Researcher: The target is a DUF3310 domain-containing protein: MTEEKINHPAHYNQLPHEVIEIVADRDFCSGNVVKYLMRAPYKGNAVDDLKKARWYLIWLLEHNYPIGSRDLYHKEYRMTCENANAISGPGAGEISKAIKLFVSGYGEEALAAIDKAIDEQESEK

The starting minibinder is: MISISDKELKLQIAILQAFLMFLDNIIKTLKKSPSFSKKEQGKIVLKIFKIADLIRKAIDVPEEKRKKQ

The two are predicted to dock like this:
């Protein structure tokens, strides 16, 4: 009877806010950094998603594009913070830090946090 | 056990929202600082996020009480 959610990954809906609500008005590259960071803990290959986020972040840094949101009190910033705080699993602390640093405009520090999250994911045994 | 009027509640929420704007201005000022490295700025920003989260929760609690009516 209730088959509609049996084969869907529960991890997709574990965050308080839909990622599209957070990234809809961001440029393509900035939106993908946020998207892949938030998706990584809940997809079967977290390292792949973290590397995708890393790629877009490096591209933004190399081309000096703006990367952060501007207002702490804004709805987008609140939704970002609540999603980042809800992240769980291996590397969750560094992923949460990466999101917060990125949306605040600290791209190099966000990159370092992504690299640490990848290391933590690959060290899980 | 505190009875707070709707006007007092709106004022408290407005003050908390002003704190969020103040924290945002601290971040903007920090980004311009010649005295802090980007690494130091990042650590400060993470602490500001923790404070902002507490403020947002304080705003949300009064709003949930009003929705129960």
């Amino acid at each position: 009877m209730t088959e509609e959610k049996i084969n869907h990954p529960a991890h997709y809906n574990q965050l308080p806010h839909e990622v599209i609500e957070i990234v809809a008005d961001r440029d393509f590259c900035s939106g993908n950094v946020v998207k892949y960071l938030m998706r990584a803990p809940y997809k079967g290959n977290a390292v792949d998603d973290l590397k995708k986020a890393r790629w877009y972040l490096i591209w933004l840094l190399e081309h000096n594009y703006p990367i952060g949101s501007r207002d702490l009190y804004h709805k987008e910033y609140r939704m970002t913070c609540e999603n980042a705080n809800a992240i769980s699993g291996p590397g969750a602390g560094e992923i949460s830090k990466a999101i917060k640093l990125f949306v605040s405009g600290y791209g190099e520090e966000a990159l370092a946090a992504i690299d640490k999250a990848i290391d933590e994911q690959e060290s899980e045994k | 056990m505190i009875s707070i009027s709707d006007k007092e509640l709106k004022l408290q929420i407005a003050i908390l929202q002003a704190f969020l704007m103040f924290l945002d201005n601290i971040i903007k000022t920090l980004k311009k600082s010649p005295s802090f490295s980007k690494k130091e700025q990042g650590k400060i920003v993470l602490k500001i996020f923790k404070i902002a989260d507490l403020i947002r929760k304080a705003i949300d609690v009064p709003e949930e009480k009003r929705k129960k009516q």

Modeller: All structures and binding effects here are computed estimates that only experiments could confirm.

Researcher: In the binder's first helix, L30 grazes target Y106. What does L30Y do?

Modeller: It underperforms in silico against the starting sequence, and no reliable pose emerges. An aromatic ring may be too bulky here.

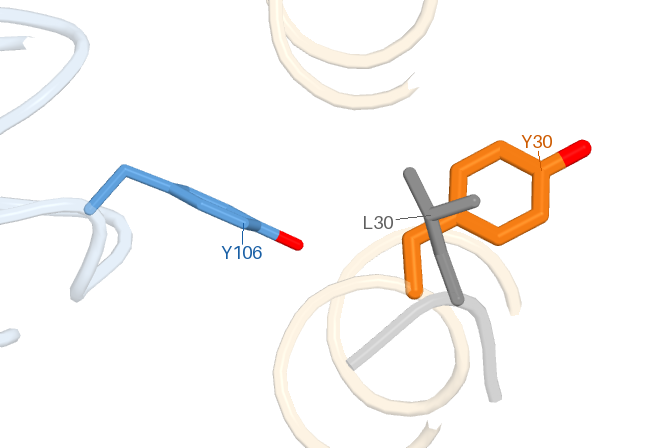
L30Y overlaid on the parent's pose near target Y106, with the old side chain gray, the new one orange and the target blue. Throughout, dashed lines are the polar contacts of just the one model drawn; a bond that most other predictions lack is treated as absent in the text.

Researcher: In the second helix, binder K38 rests against target Y106. What about K38V?

Modeller: Predicted affinity decreases, and the binder's placement becomes uncertain. Valine probably lacks the reach that lets lysine lie along the ring.

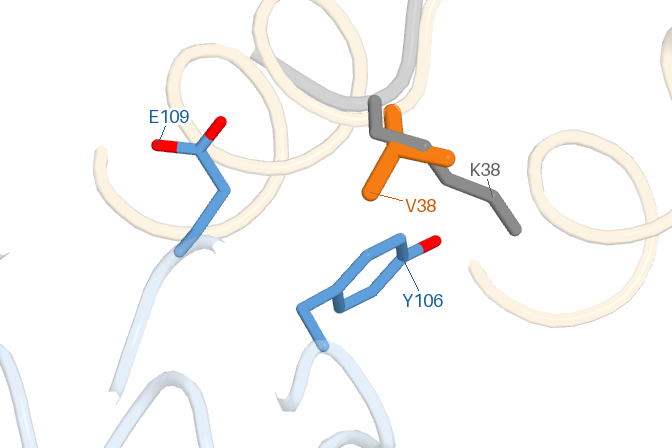
K38V with target Y106 and E109.

Researcher: L23N changes a first-helix leucine that brushes target L72. How does it fare?

Modeller: It ranks lower, without a dependable pose. A polar amide may be a poor substitute in hydrophobic surroundings.

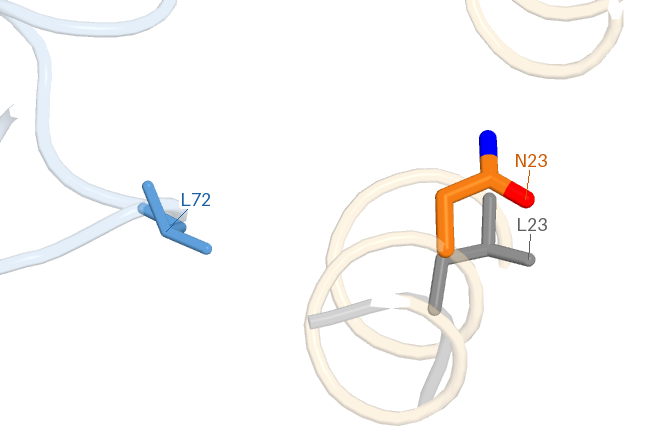
L23N beside target L72.

Researcher: Back at binder L30, on the fringe of target Y106, what happens with L30K?

Modeller: The predicted effect is negative, and the binding geometry is unresolved. Since tyrosine also loses ground, leucine may support the binder's own packing, which would tolerate neither a ring nor a charge.

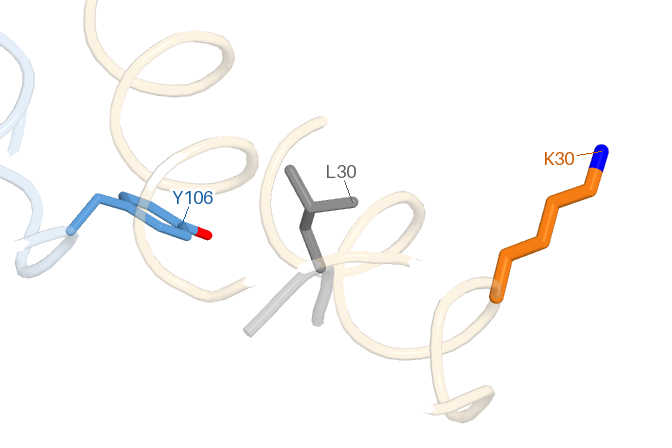
L30K superimposed on the parent's pose, with target Y106.

Researcher: K39E reverses a second-helix charge that only just reaches target E109. Does it matter?

Modeller: The ranking is essentially unchanged, so the parent sequence stays. The glutamate still skims E109, perhaps too loosely for charge to count. Elsewhere, binder R56 loses its hydrogen bond to the backbone of target L72.

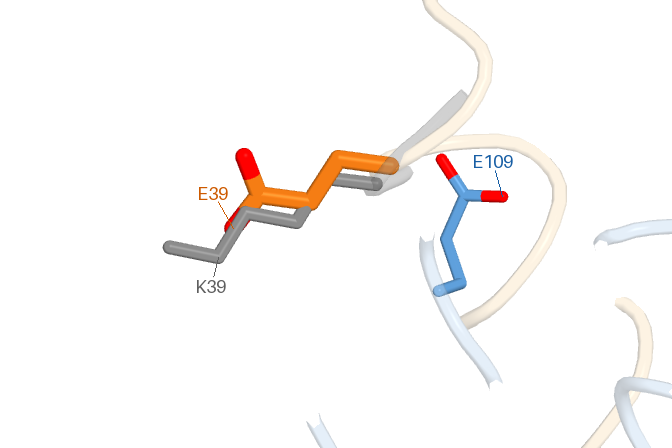
K39E near target E109.

Researcher: And V45A, where the second-helix valine sits against target Y106?

Modeller: That variant is predicted to bind worse and cannot be placed reliably. Alanine likely offers the ring too little hydrophobic surface.

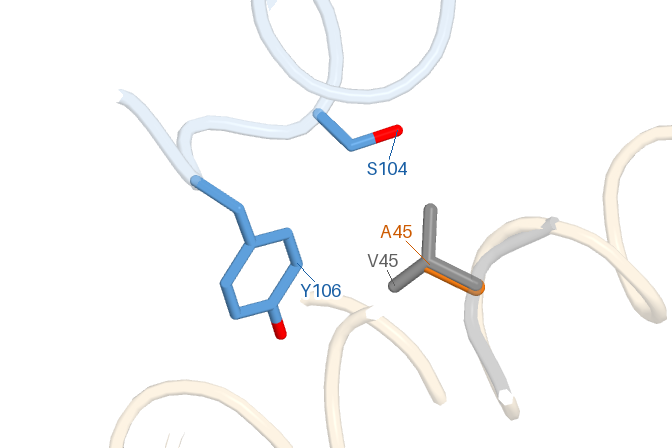
V45A with target S104 and Y106.

Researcher: Binder D24, in the first helix, contacts target D71 and L72, close to D71's negative charge, and hydrogen-bonds to L72's backbone. What does D24S do?

Modeller: It outperforms in silico and becomes the parent sequence. Serine keeps the packing and the backbone bond while adding a hydrogen bond to D71. Relief of charge repulsion is a likely reason for the gain.

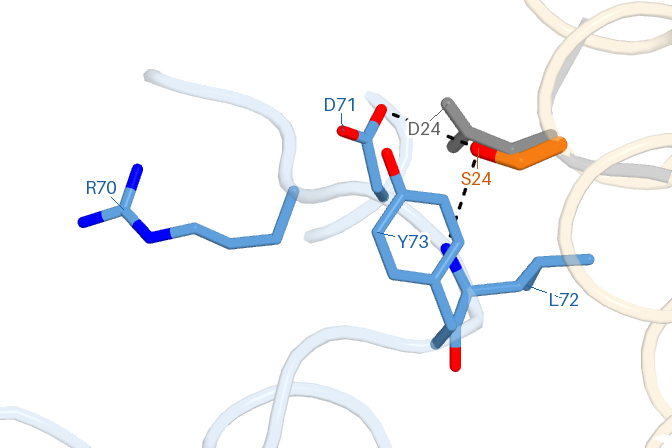
D24S among target R70, D71, L72 and Y73.

Researcher: The next step, S24F, replaces that serine, bonded to target D71 and L72. What follows?

Modeller: It ranks lower than the new parent sequence, with no trustworthy pose. Phenylalanine's side chain cannot form those hydrogen bonds and probably crowds the target loop.

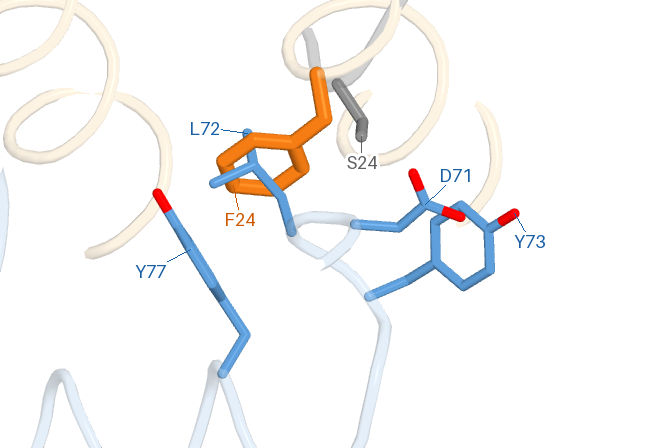
S24F overlaid on the parent's pose, with target D71, L72, Y73 and Y77.

Researcher: Binder R56, in the second helix, lies against target R78. How does R56E compare?

Modeller: Predicted affinity decreases sharply, and the pose is uncertain. An acid might seem a natural partner for R78, and the contacts don't explain the drop. Repulsion from nearby target E82 is one possibility.

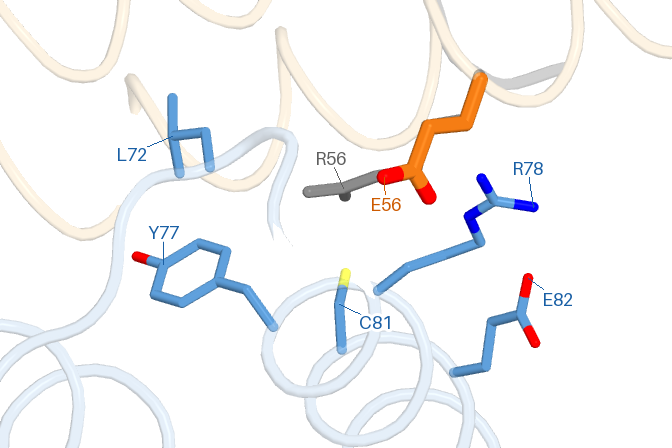
R56E superimposed on the parent's pose, with target L72, Y77, R78, C81 and E82.

Researcher: What about R56Y, at that same contact with target R78?

Modeller: It is predicted to bind better and is carried forward. Tyrosine packs against target R78 and C81 and hydrogen-bonds to the backbone of target L72, while its own backbone bonds to R78. Binder A52 also gains contact with L72. A neutral ring with a polar tip plausibly fills this site without setting two positive charges together.

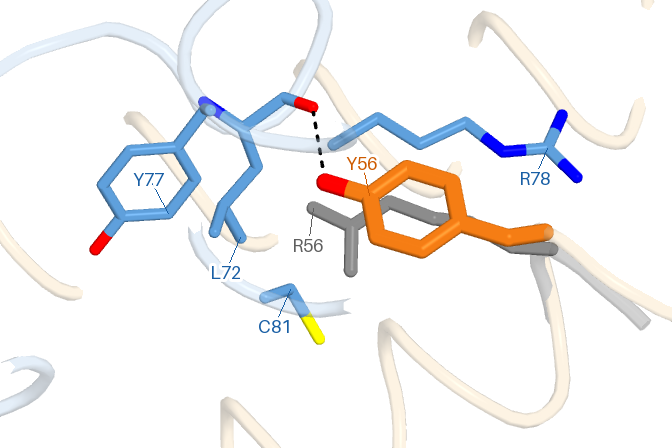
R56Y with target L72, Y77, R78 and C81.

Researcher: Binder G42, in the second helix, makes only glancing contact with target L101 and Y106. What does G42V bring?

Modeller: The predicted effect is negative. Valine meets target L101 and E109, and binder K38 also reaches E109. However, binder L46 loses target L101, and binder A52 loses target L72. The added bulk seems to shift the helix away from better contacts.

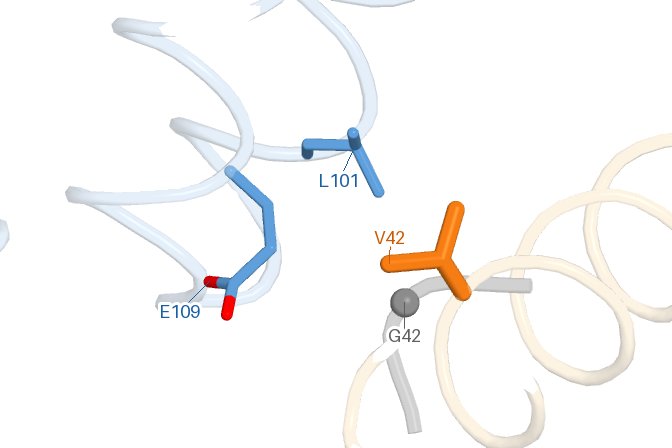
G42V with target L101 and E109.

Researcher: Binder L23 now packs against target L72. How does L23Q do?

Modeller: It underperforms in silico by a wide margin. Glutamine merely brushes target Y77. Binder N25 gains a hydrogen bond to target Y73, but target D71 loses its hydrogen bond with binder S24 and its salt bridge with binder K28, and binder A52 leaves L72. As with asparagine, a polar group here probably unsettles the packing around the loop.

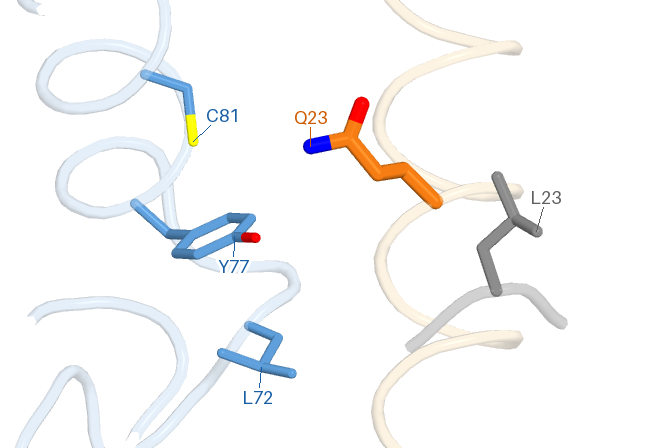
L23Q with target L72, Y77 and C81.

Researcher: What of L30F, replacing the binder leucine at the edge of target Y106?

Modeller: It ranks far lower and yields no convincing pose. With tyrosine, lysine and phenylalanine all disfavored, leucine's shape appears to matter beyond its hydrophobicity.

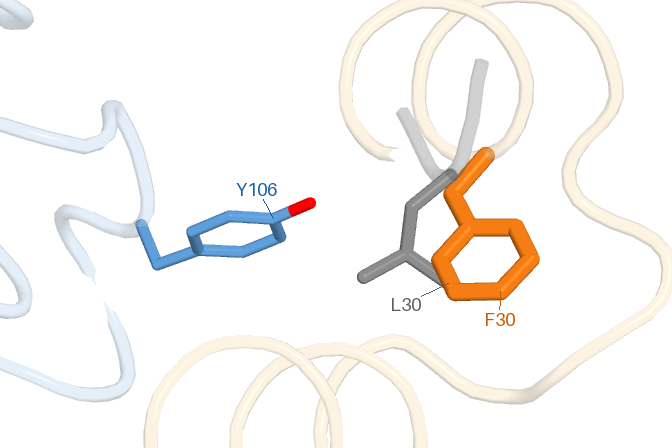
L30F beside target Y106.

Researcher: Binder L46, in the second helix, nestles against target K97, K100 and L101. What happens with L46A?

Modeller: It is predicted to bind much worse. Alanine holds no stable target contact, and binder F49 trades target C81 for S104. Leucine's length is probably needed to reach L101 and the hydrocarbon stems of the lysines.

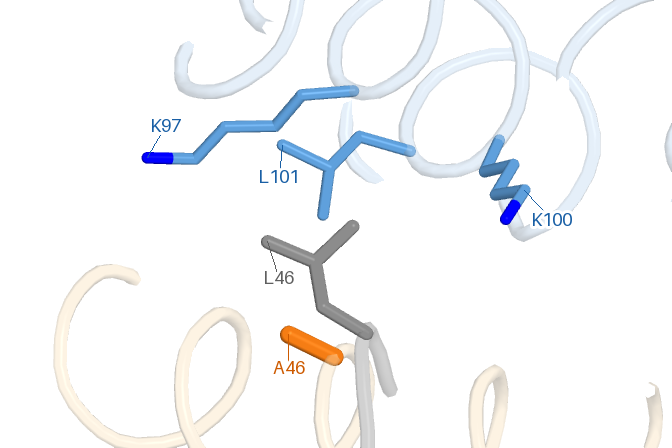
L46A facing target K97, K100 and L101.

Researcher: Binder A18, in the first helix, has no lasting contact with the target. And A18G?

Modeller: The predicted effect is about neutral, so alanine stays. Glycine doesn't engage the target either, which may explain the indifference.

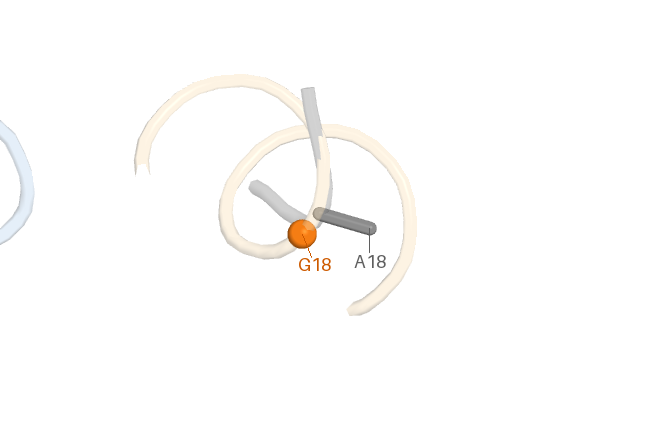
A18G, with no target residue close enough to draw.

Researcher: Binder F49, in the second helix, presses against target Y77, C81 and K100. What does F49I do?

Modeller: Predicted affinity increases greatly, and the change is kept. Isoleucine touches the same residues, while binder S24 loses its hydrogen bond to target D71, so the contacts alone don't explain the gain. A smaller, branched side chain may fit more comfortably between the target's helices.

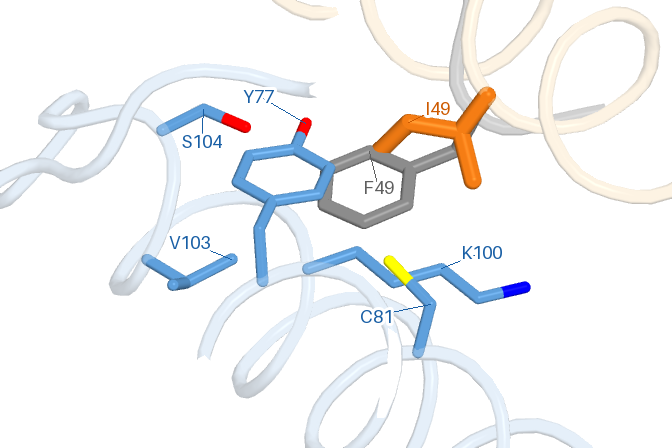
F49I with target Y77, C81, K100, V103 and S104.

Researcher: Which design ranks highest overall?

Modeller: D24S+R56Y+F49I, which has a confidently modelled interface and is predicted to bind far better than the start: MISISDKELKLQIAILQAFLMFLSNIIKTLKKSPSFSKKEQGKIVLKIIKIADLIYKAIDVPEEKRKKQ

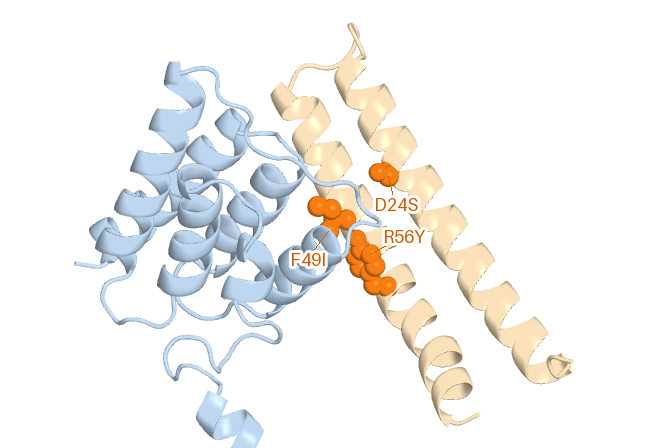
The whole final complex, with the target pale blue, the binder pale orange and the side chains of D24S+R56Y+F49I as orange spheres.

Researcher: What does this target want from a binder?

Modeller: At the target loop from D71 to Y73, the predictions favor a small, neutral hydrogen-bonding residue at binder position 24. Around it, binder L20, M21 and I27 supply hydrophobic packing, and binder K28 pairs with D71.

Along the target's helices, they favor leucine at binder position 46, isoleucine over phenylalanine at 49, and tyrosine over arginine or glutamate at 56. Binder D53 hydrogen-bonds to target N85 and binder D60 forms a salt bridge with target R78, though no step tests either.

Around target Y106, they favor keeping the binder's long K38 and hydrophobic V45, with binder K31 and Q41 adding packing and hydrogen bonds.

On the binder, the predictions argue against polar amides at 23, a bulky ring at 24, rings or lysine in place of L30, valine in place of G42, shorter side chains at 38, 45 or 46, and glutamate at 56.